# Shaping a minibinder for a YbaK domain

The starting design is a 92-residue, largely helical minibinder that lies across strands and loops of its target, a YbaK/aminoacyl-tRNA synthetase-associated domain-containing protein from Candidatus Pacearchaeota. All structures and binding effects described here come from computational prediction, not laboratory measurement.

Target sequence: MSTQKIKDLKLEDYLNKHKISYTLYNHPAVFTVAESDKITKHIPGLRIKNLFLKSDSGKYYLVCLNGHKRLDLKLLKSKLNEKKIHFASPEELKEELNLTPGSVSMLGMINSIKTHLIVDEEVWSSKLIGLHPNINTATLTLENSQLKKFCKSLDKSFEVINLE

Starting design: MIFELDLKFDDKEDFKDFLFEEFIAAGLKLFKIFFNGIKKLKDVDIKQYKKLTKFLIEAIEEYLEMIKDKNSELYKETKKAKEEVEKELKKL

Co-folded model of the target and the binder:
Amino acid sequence: MSTQKIKDLKLEDYLNKHKISYTLYNHPAVFTVAESDKITKHIPGLRIKNLFLKSDSGKYYLVCLNGHKRLDLKLLKSKLNEKKIHFASPEELKEELNLTPGSVSMLGMINSIKTHLIVDEEVWSSKLIGLHPNINTATLTLENSQLKKFCKSLDKSFEVINLE
Amino acid sequence: MIFELDLKFDDKEDFKDFLFEEFIAAGLKLFKIFFNGIKKLKDVDIKQYKKLTKFLIEAIEEYLEMIKDKNSELYKETKKAKEEVEKELKKL
Repeated sequence: MSTQKIKDLKLEDYLNKHKISYTLYNHPAVFTVAESDKITKHIPGLRIKNLFLKSDSGKYYLVCLNGHKRLDLKLLKSKLNEKKIHFASPEELKEELNLTPGSVSMLGMINSIKTHLIVDEEVWSSKLIGLHPNINTATLTLENSQLKKFCKSLDKSFEVINLE
Repeated sequence: MIFELDLKFDDKEDFKDFLFEEFIAAGLKLFKIFFNGIKKLKDVDIKQYKKLTKFLIEAIEEYLEMIKDKNSELYKETKKAKEEVEKELKKL
């Protein structure tokens, strides 16, 4: 149950238009374990990590996985049938998703030109997830049904992959 | 959501991949946390301190090459971060 509105008005309008329910928690920016232990300790849900990647074939991927895991790039490129995948430039991130480093979120897919969303199976099957609403001074939580509603609203490009 | 540095890195590519995940995900403010963690090695394991500091410099250089707008604030801040790390290494 949100008591405050999302600062990103386009995102707020998108979620309302698609009837996607969420809970919003505002907080100071969180960069360290100590800050997290103090500031966001009360916020439930699986924290996810969002990585913006580019393949040698020129495709863009936004990969969402458990925030405490490292991405296995060898496994990912095999699953996507890509020869090489690397991190995309900050300019490409801004152009594709209207985001800057430090604020990357799957919710930036509302701005996507040609980016494919890759959701790890652990995230896809989680009861509740927590992610930034395109800024790092808030956490938005989504129940599983709402996560799935969001992904389906993107119409074109998401895929669930087992990255374990 | 833990941003603590794992000081067990022995492989340059593993360390670089870790840093790129963290820089892309959390932004440059995490850089100070990483370097402060590496600096704790200075009095404990000077060889590992030098090694990880050099890996950090190389990772930052690679990130600088990715940034297209060399006049952007991001580029300027990243270049300043590299210079700070280089300065600390020279004190040895």

In binder helix 1, D14 forms a salt bridge with target R70, E21 forms one with target K49, and F20 and I24 rest against target F87. Helix 2 meets target F31, while helix 3 and the residues after it cover the target from F87 to E91.

Each step is compared with the parent sequence, the best design up to that point. Residues belong to the binder unless marked as the target's.

## Around target F87 and R70

Step 1. Which is predicted to bind more strongly, M66L or the parent sequence?

Result: The variant appears stronger and becomes the parent sequence. In helix 3, M66 touches target F87 and A88; leucine keeps these contacts and adds target S89 and P90. Its branched, nonpolar side chain probably fits this patch more snugly. I24 also gains contact with target L51.

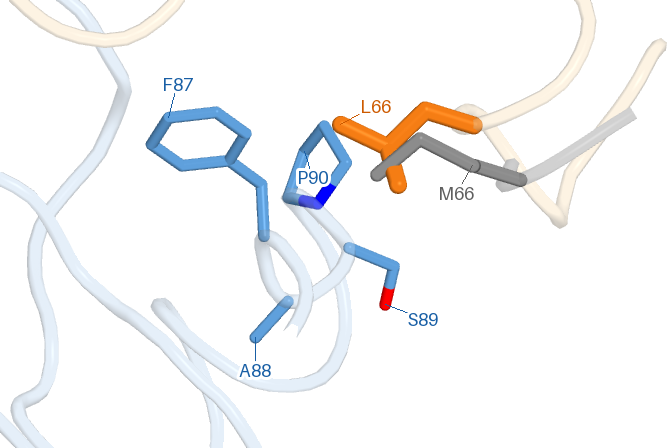
M66L beside target F87, A88, S89 and P90, with the old side chain gray, the new one orange and target residues blue. Dashes in these pictures mark polar contacts in a single prediction; the text counts only contacts that most of the models share.

Step 2. We need a binder predicted to be at least as good as the parent sequence. Does L66Q clear that bar?

Result: No, it is predicted to fall far short. The variant has no reliable placement on the target, so its contacts cannot be read. A polar amide is probably a poor replacement for leucine between target F87 and P90.

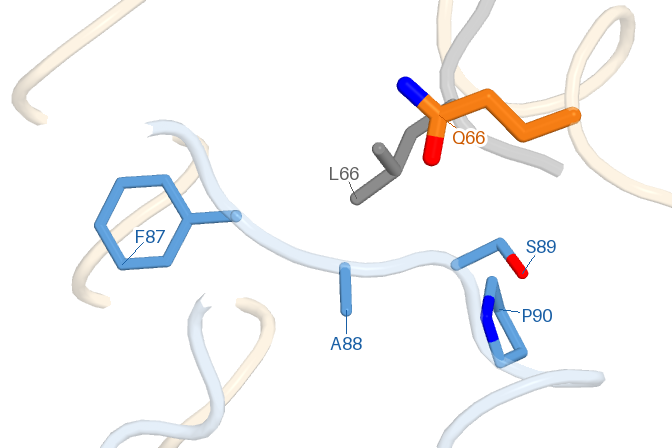
L66Q with target F87, A88, S89 and P90.

Step 3. Might D14W/F18L be expected to bind more poorly?

Result: Yes, much poorer binding is expected. In the parent sequence, both helix 1 residues engage target R70, D14 through its charge and F18 through its ring. The substitutions remove both features, and the complex can no longer be modelled with confidence. Either change could be responsible.

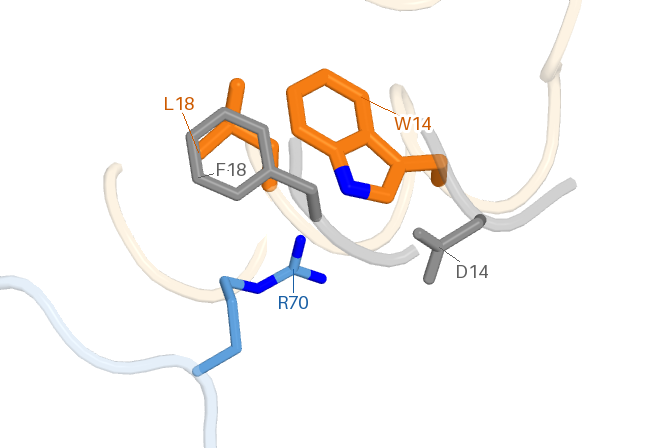
D14W/F18L with target R70.

## The target's G102 loop and P90

Step 4. Rank M1S/I24M/K32R against the parent sequence: which should bind more strongly?

Result: The variant is predicted to be stronger, and all three substitutions carry forward. I24 in helix 1 touches target L51 and F87. M24 lies against target L51 and V104, with backbone hydrogen bonds to target G102 and V104. At the N-terminus, S1 gives up methionine's contact with target V33 and only grazes target A34. Position 32 in helix 2 makes no lasting contact before or after. Flexible methionine may seat helix 1 better against the loop, but its effect is not isolated.

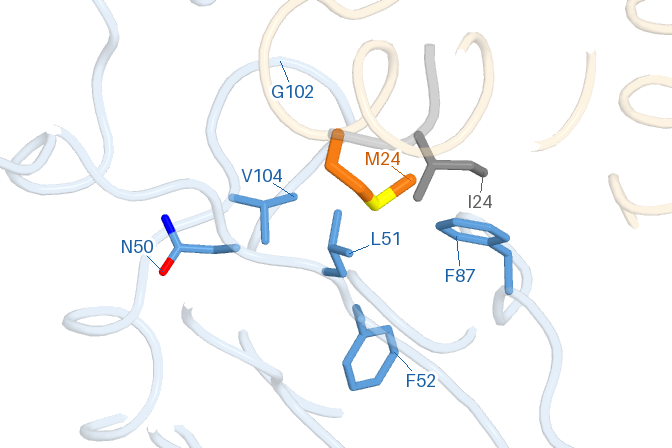
I24M with target N50, L51, F52, F87, G102 and V104.

Step 5. Does I67W at least match the parent sequence in predicted binding?

Result: No, it is predicted to fall well short. In the loop after helix 3, tryptophan retains isoleucine's contact with target P90 and adds target E91. Elsewhere, the backbone hydrogen bonds from D14 to target R70 and from M24 to target V104 disappear. The bulky ring may shift the whole binder.

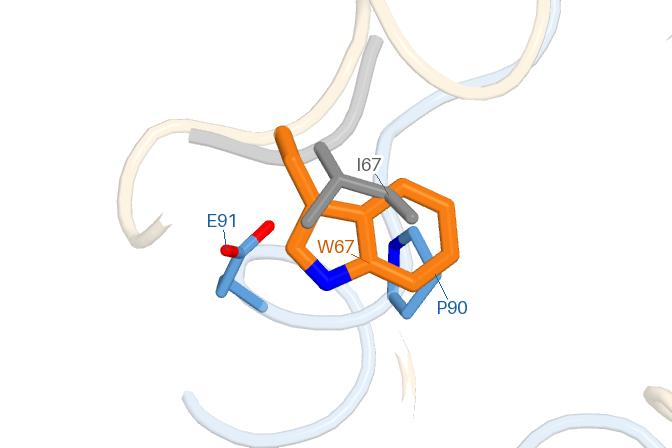
I67W with target P90 and E91.

Step 6. Should we expect L74E to bind more poorly?

Result: No; predicted binding is similar, and L74 stays. Both side chains reach target P90 from helix 4, suggesting a position exposed enough to accept a charge. The M24 bond to target V104 vanishes here too, so that loss alone is unlikely to explain step 5.

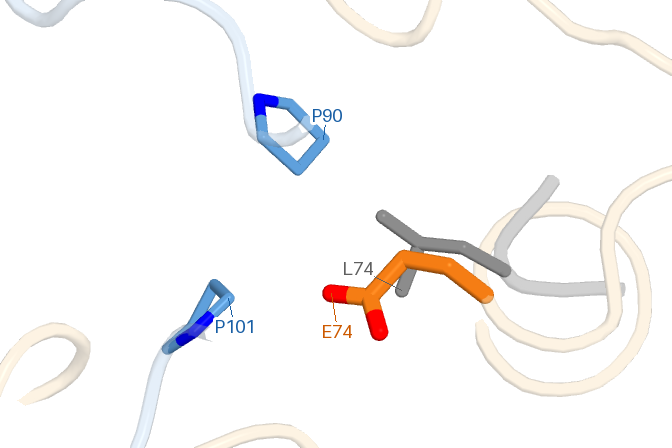
L74E with target P90 and P101.

Step 7. Which has the stronger predicted binding, F23M/K29E or the parent sequence?

Result: The variant appears far stronger and becomes the parent sequence. F23 in helix 1 leans on target P101, whereas M23 makes a backbone hydrogen bond to target G102. M24 gains contact with target N50. In helix 2, position 29 touches target F31 with either charge. A slimmer residue at 23 may let the backbones approach, though the two substitutions are not tested separately.

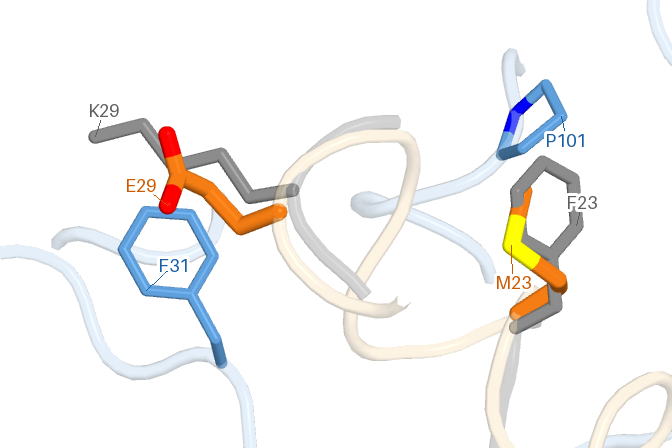
F23M/K29E with target F31 and P101.

## Helix 1 between target K49 and F31

Step 8. If predicted binding must at least equal that of the parent sequence, does E21K/A26W qualify?

Result: No, it is expected to bind far more weakly. E21 forms salt bridges with target K49 and R70 and a hydrogen bond to the backbone of target L71. Lysine loses these and touches only target L73 and F87. W26 extends alanine's contact with target F31 to target T32 and V33, while M24 loses target N50 and L51. Charge reversal beside basic residues is a plausible cause, but the added bulk may also hurt.

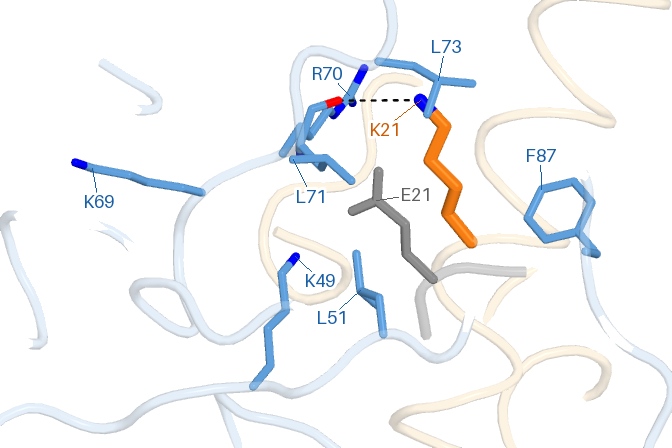
E21K with target K49, L51, R70, L71, L73 and F87.

Step 9. Might A26E be expected to weaken binding?

Result: Yes, far weaker binding is predicted. Glutamate keeps the contact with target F31 and adds target T32, but the backbone hydrogen bonds from M23 to target G102 and from M24 to target S103 are lost. A larger side chain at the end of helix 1 may lever its neighbours away from that loop.

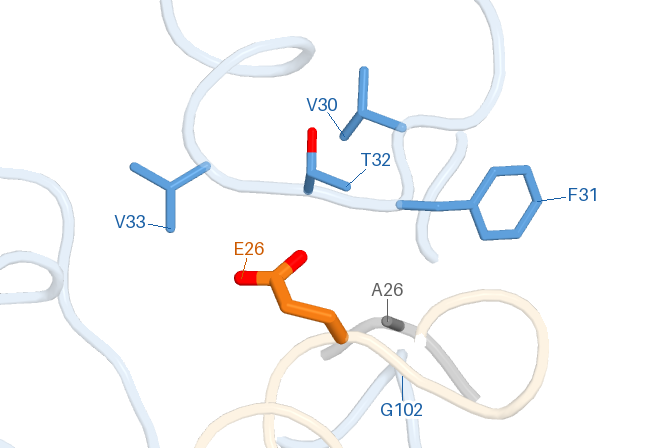
A26E with target V30, F31, T32, V33 and G102.

## The binder's N-terminal loop and helix 3

Step 10. Rank F9Y against the parent sequence: which is modelled as the stronger binder?

Result: Neither; they look equivalent, and F9 stays. Either ring only brushes target R70 from the N-terminal loop, so the added hydroxyl seems to matter little.

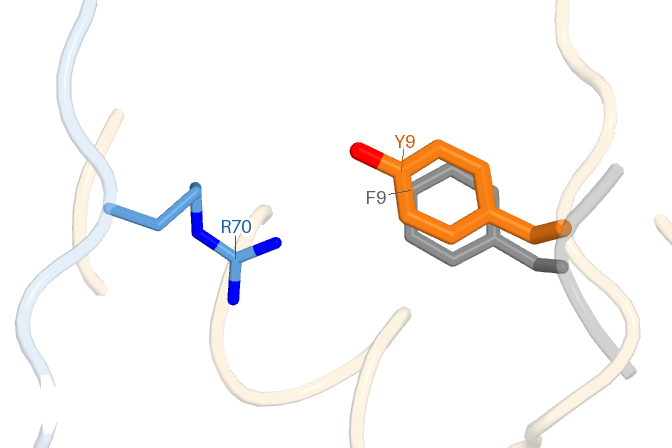
F9Y with target R70.

Step 11. We want predicted binding no worse than that of the parent sequence. Does F9Y/L66M deliver it?

Result: No, it is predicted to fall short. Y9 again just skims target R70. M66 keeps only target F87 from leucine's patch, and K68 loses target S89. Since F9Y alone makes little difference, L66M is the likely cause, in agreement with step 1.

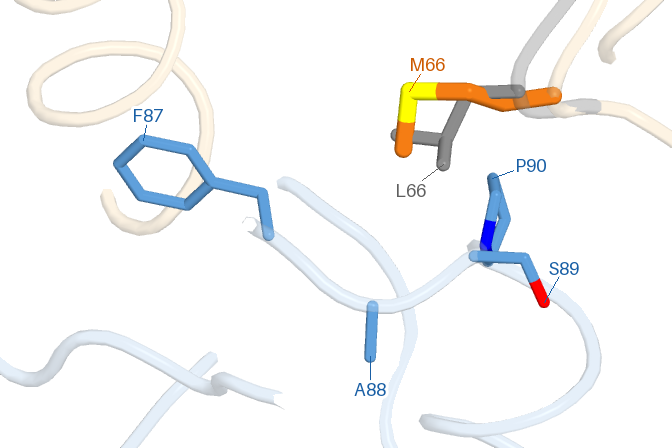
L66M with target F87, A88, S89 and P90.

Step 12. Is I60S expected to bind more poorly?

Result: Yes, much poorer binding is predicted. Neither residue at this helix 3 position makes sustained contact with the target, yet M23 loses its bond to target G102 and M24 loses target N50 and F87. Isoleucine may support the binder's own core, which small, polar serine would loosen.

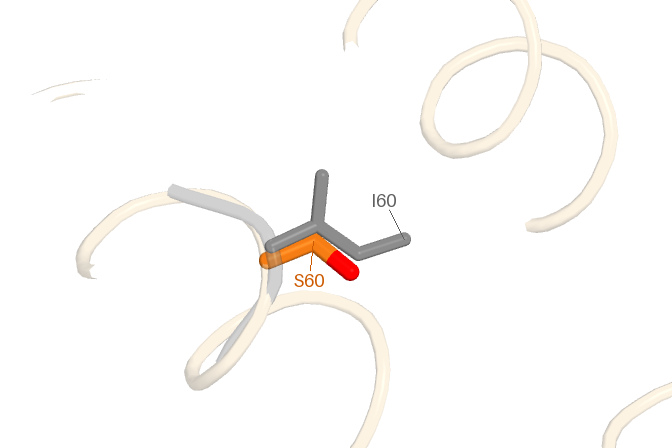
I60S, with no target residue near enough to be drawn.

Step 13. Which should bind more strongly, T53S/E58D/L66M or the parent sequence?

Result: The parent sequence is predicted to be stronger. Positions 53 and 58 in helix 3 have no regular target partner before or after. M66 again retreats to target F87, and K68 again loses target S89. The resemblance to step 11 suggests L66M, without clearing the other substitutions.

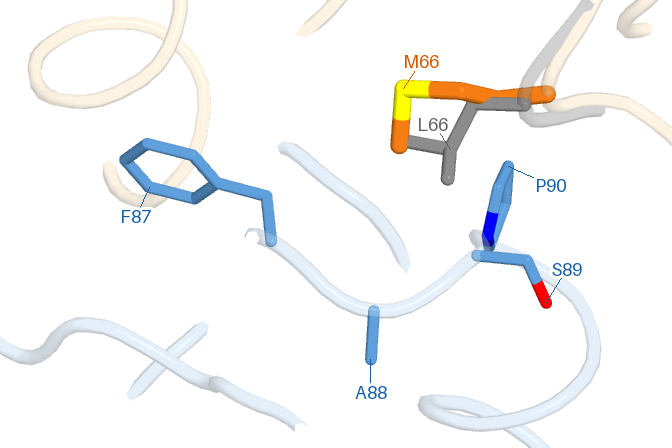
L66M with target F87, A88, S89 and P90.

Step 14. Does F3Y/F9Y meet the bar set by the parent sequence?

Result: Yes, it is predicted to match it, though it is not carried forward. In the N-terminal loop, Y3 loses phenylalanine's faint contact with target T32 and E35. Y9 now forms a hydrogen bond to target R70, which F9 only brushes. An exposed bond competes with water and may add little.

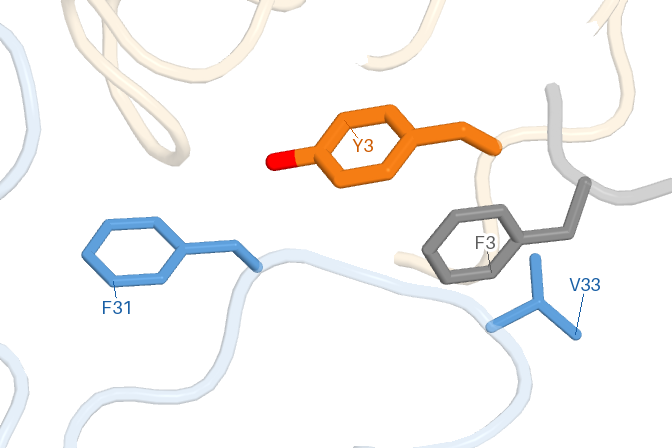
F3Y with target F31 and V33, the old binder being overlaid on the new pose.

## Helix 1 and its neighbouring contacts

Step 15. Might E21L be expected to bind more poorly?

Result: Yes, far poorer binding is expected. Leucine nestles against target L51, L71 and F87, but it cannot make glutamate's salt bridges to target K49 and R70 or its hydrogen bond to target L71. Together with step 8, this suggests that the site needs a negative charge despite its nonpolar lining.

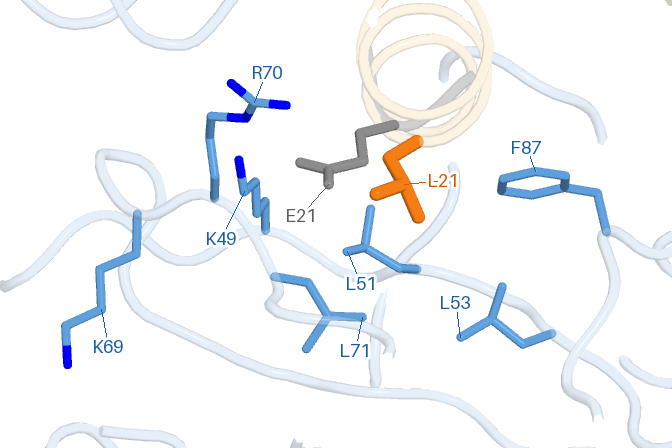
E21L with target K49, L51, R70, L71 and F87.

Step 16. Rank A25K/G27P/E29R against the parent sequence: which has the stronger computed binding?

Result: The parent sequence, by a wide margin. A25 in helix 1 only lightly meets target V30, F31 and G102; K25 forms a backbone bond with target G102 but brings a like charge close to target K49. In the following loop, P27 presses against target P101, which glycine merely grazes. R29 keeps target F31 and adds a salt bridge to target E35. Meanwhile, E21 loses its bridge to target R70, and M23 its bond to target G102. Repulsion or proline's rigidity could be responsible, but no substitution is isolated.

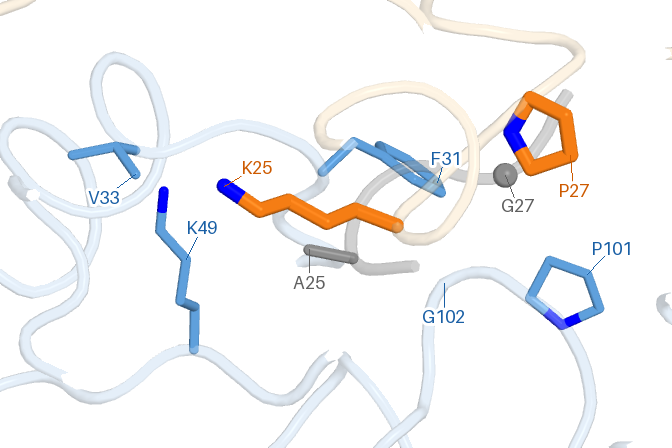
A25K/G27P with target F31, V33, K49, P101 and G102.

Step 17. We need to preserve or improve predicted binding. Does A26E/L66M do so?

Result: No, it is predicted to fall far below the parent sequence. E26 reaches beyond target F31 to target V33, and M66 keeps only target F87. As in step 9, M23 loses target G102 and M24 loses target N50. A26E alone causes a large predicted drop, so it may account for most of this one.

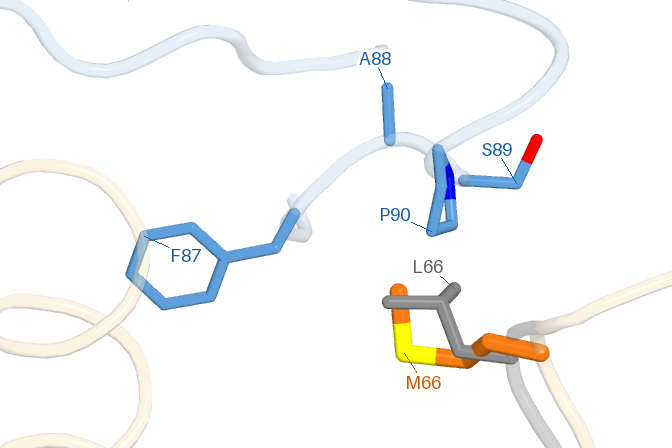
L66M with target F87, A88, S89 and P90.

## What this target wants from a binder

The best design comes from step 7 and carries M1S/F23M/I24M/K29E/K32R/M66L. It is predicted to bind far more strongly than the starting design, with a confidently modelled interface.

Final design: SIFELDLKFDDKEDFKDFLFEEMMAAGLELFRIFFNGIKKLKDVDIKQYKKLTKFLIEAIEEYLELIKDKNSELYKETKKAKEEVEKELKKL

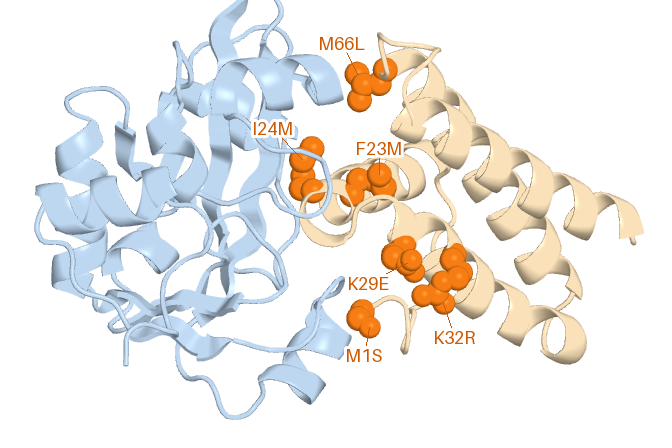
The whole final complex, with the target pale blue, the binder pale orange and side chains that differ from the start as orange spheres.

The predictions favor an acidic residue, E21, facing target K49 and R70, with D14 and F18 also engaging target R70 and E22 pairing with target K49. They favor leucine at 66, over methionine or glutamine, across the target from F87 to P90. M23 and M24 bond through their backbones to the target's G102–V104 loop, and the nonpolar side chain of M24 reaches target L51 and F87. Both methionines arrive with other substitutions, so their individual value is uncertain.

The predictions also favor keeping small A26 beside target F31, I67 beside target P90, and hydrophobic I60 away from the interface. Positions 3, 9 and 74 tolerate the substitutions tried. They argue against removing the negative charge at 21, adding bulk at 26 or 67, placing a polar side chain at 60 or 66, and, less certainly, bringing a positive charge near target K49. A new local contact is not enough if it unsettles the rest of the interface.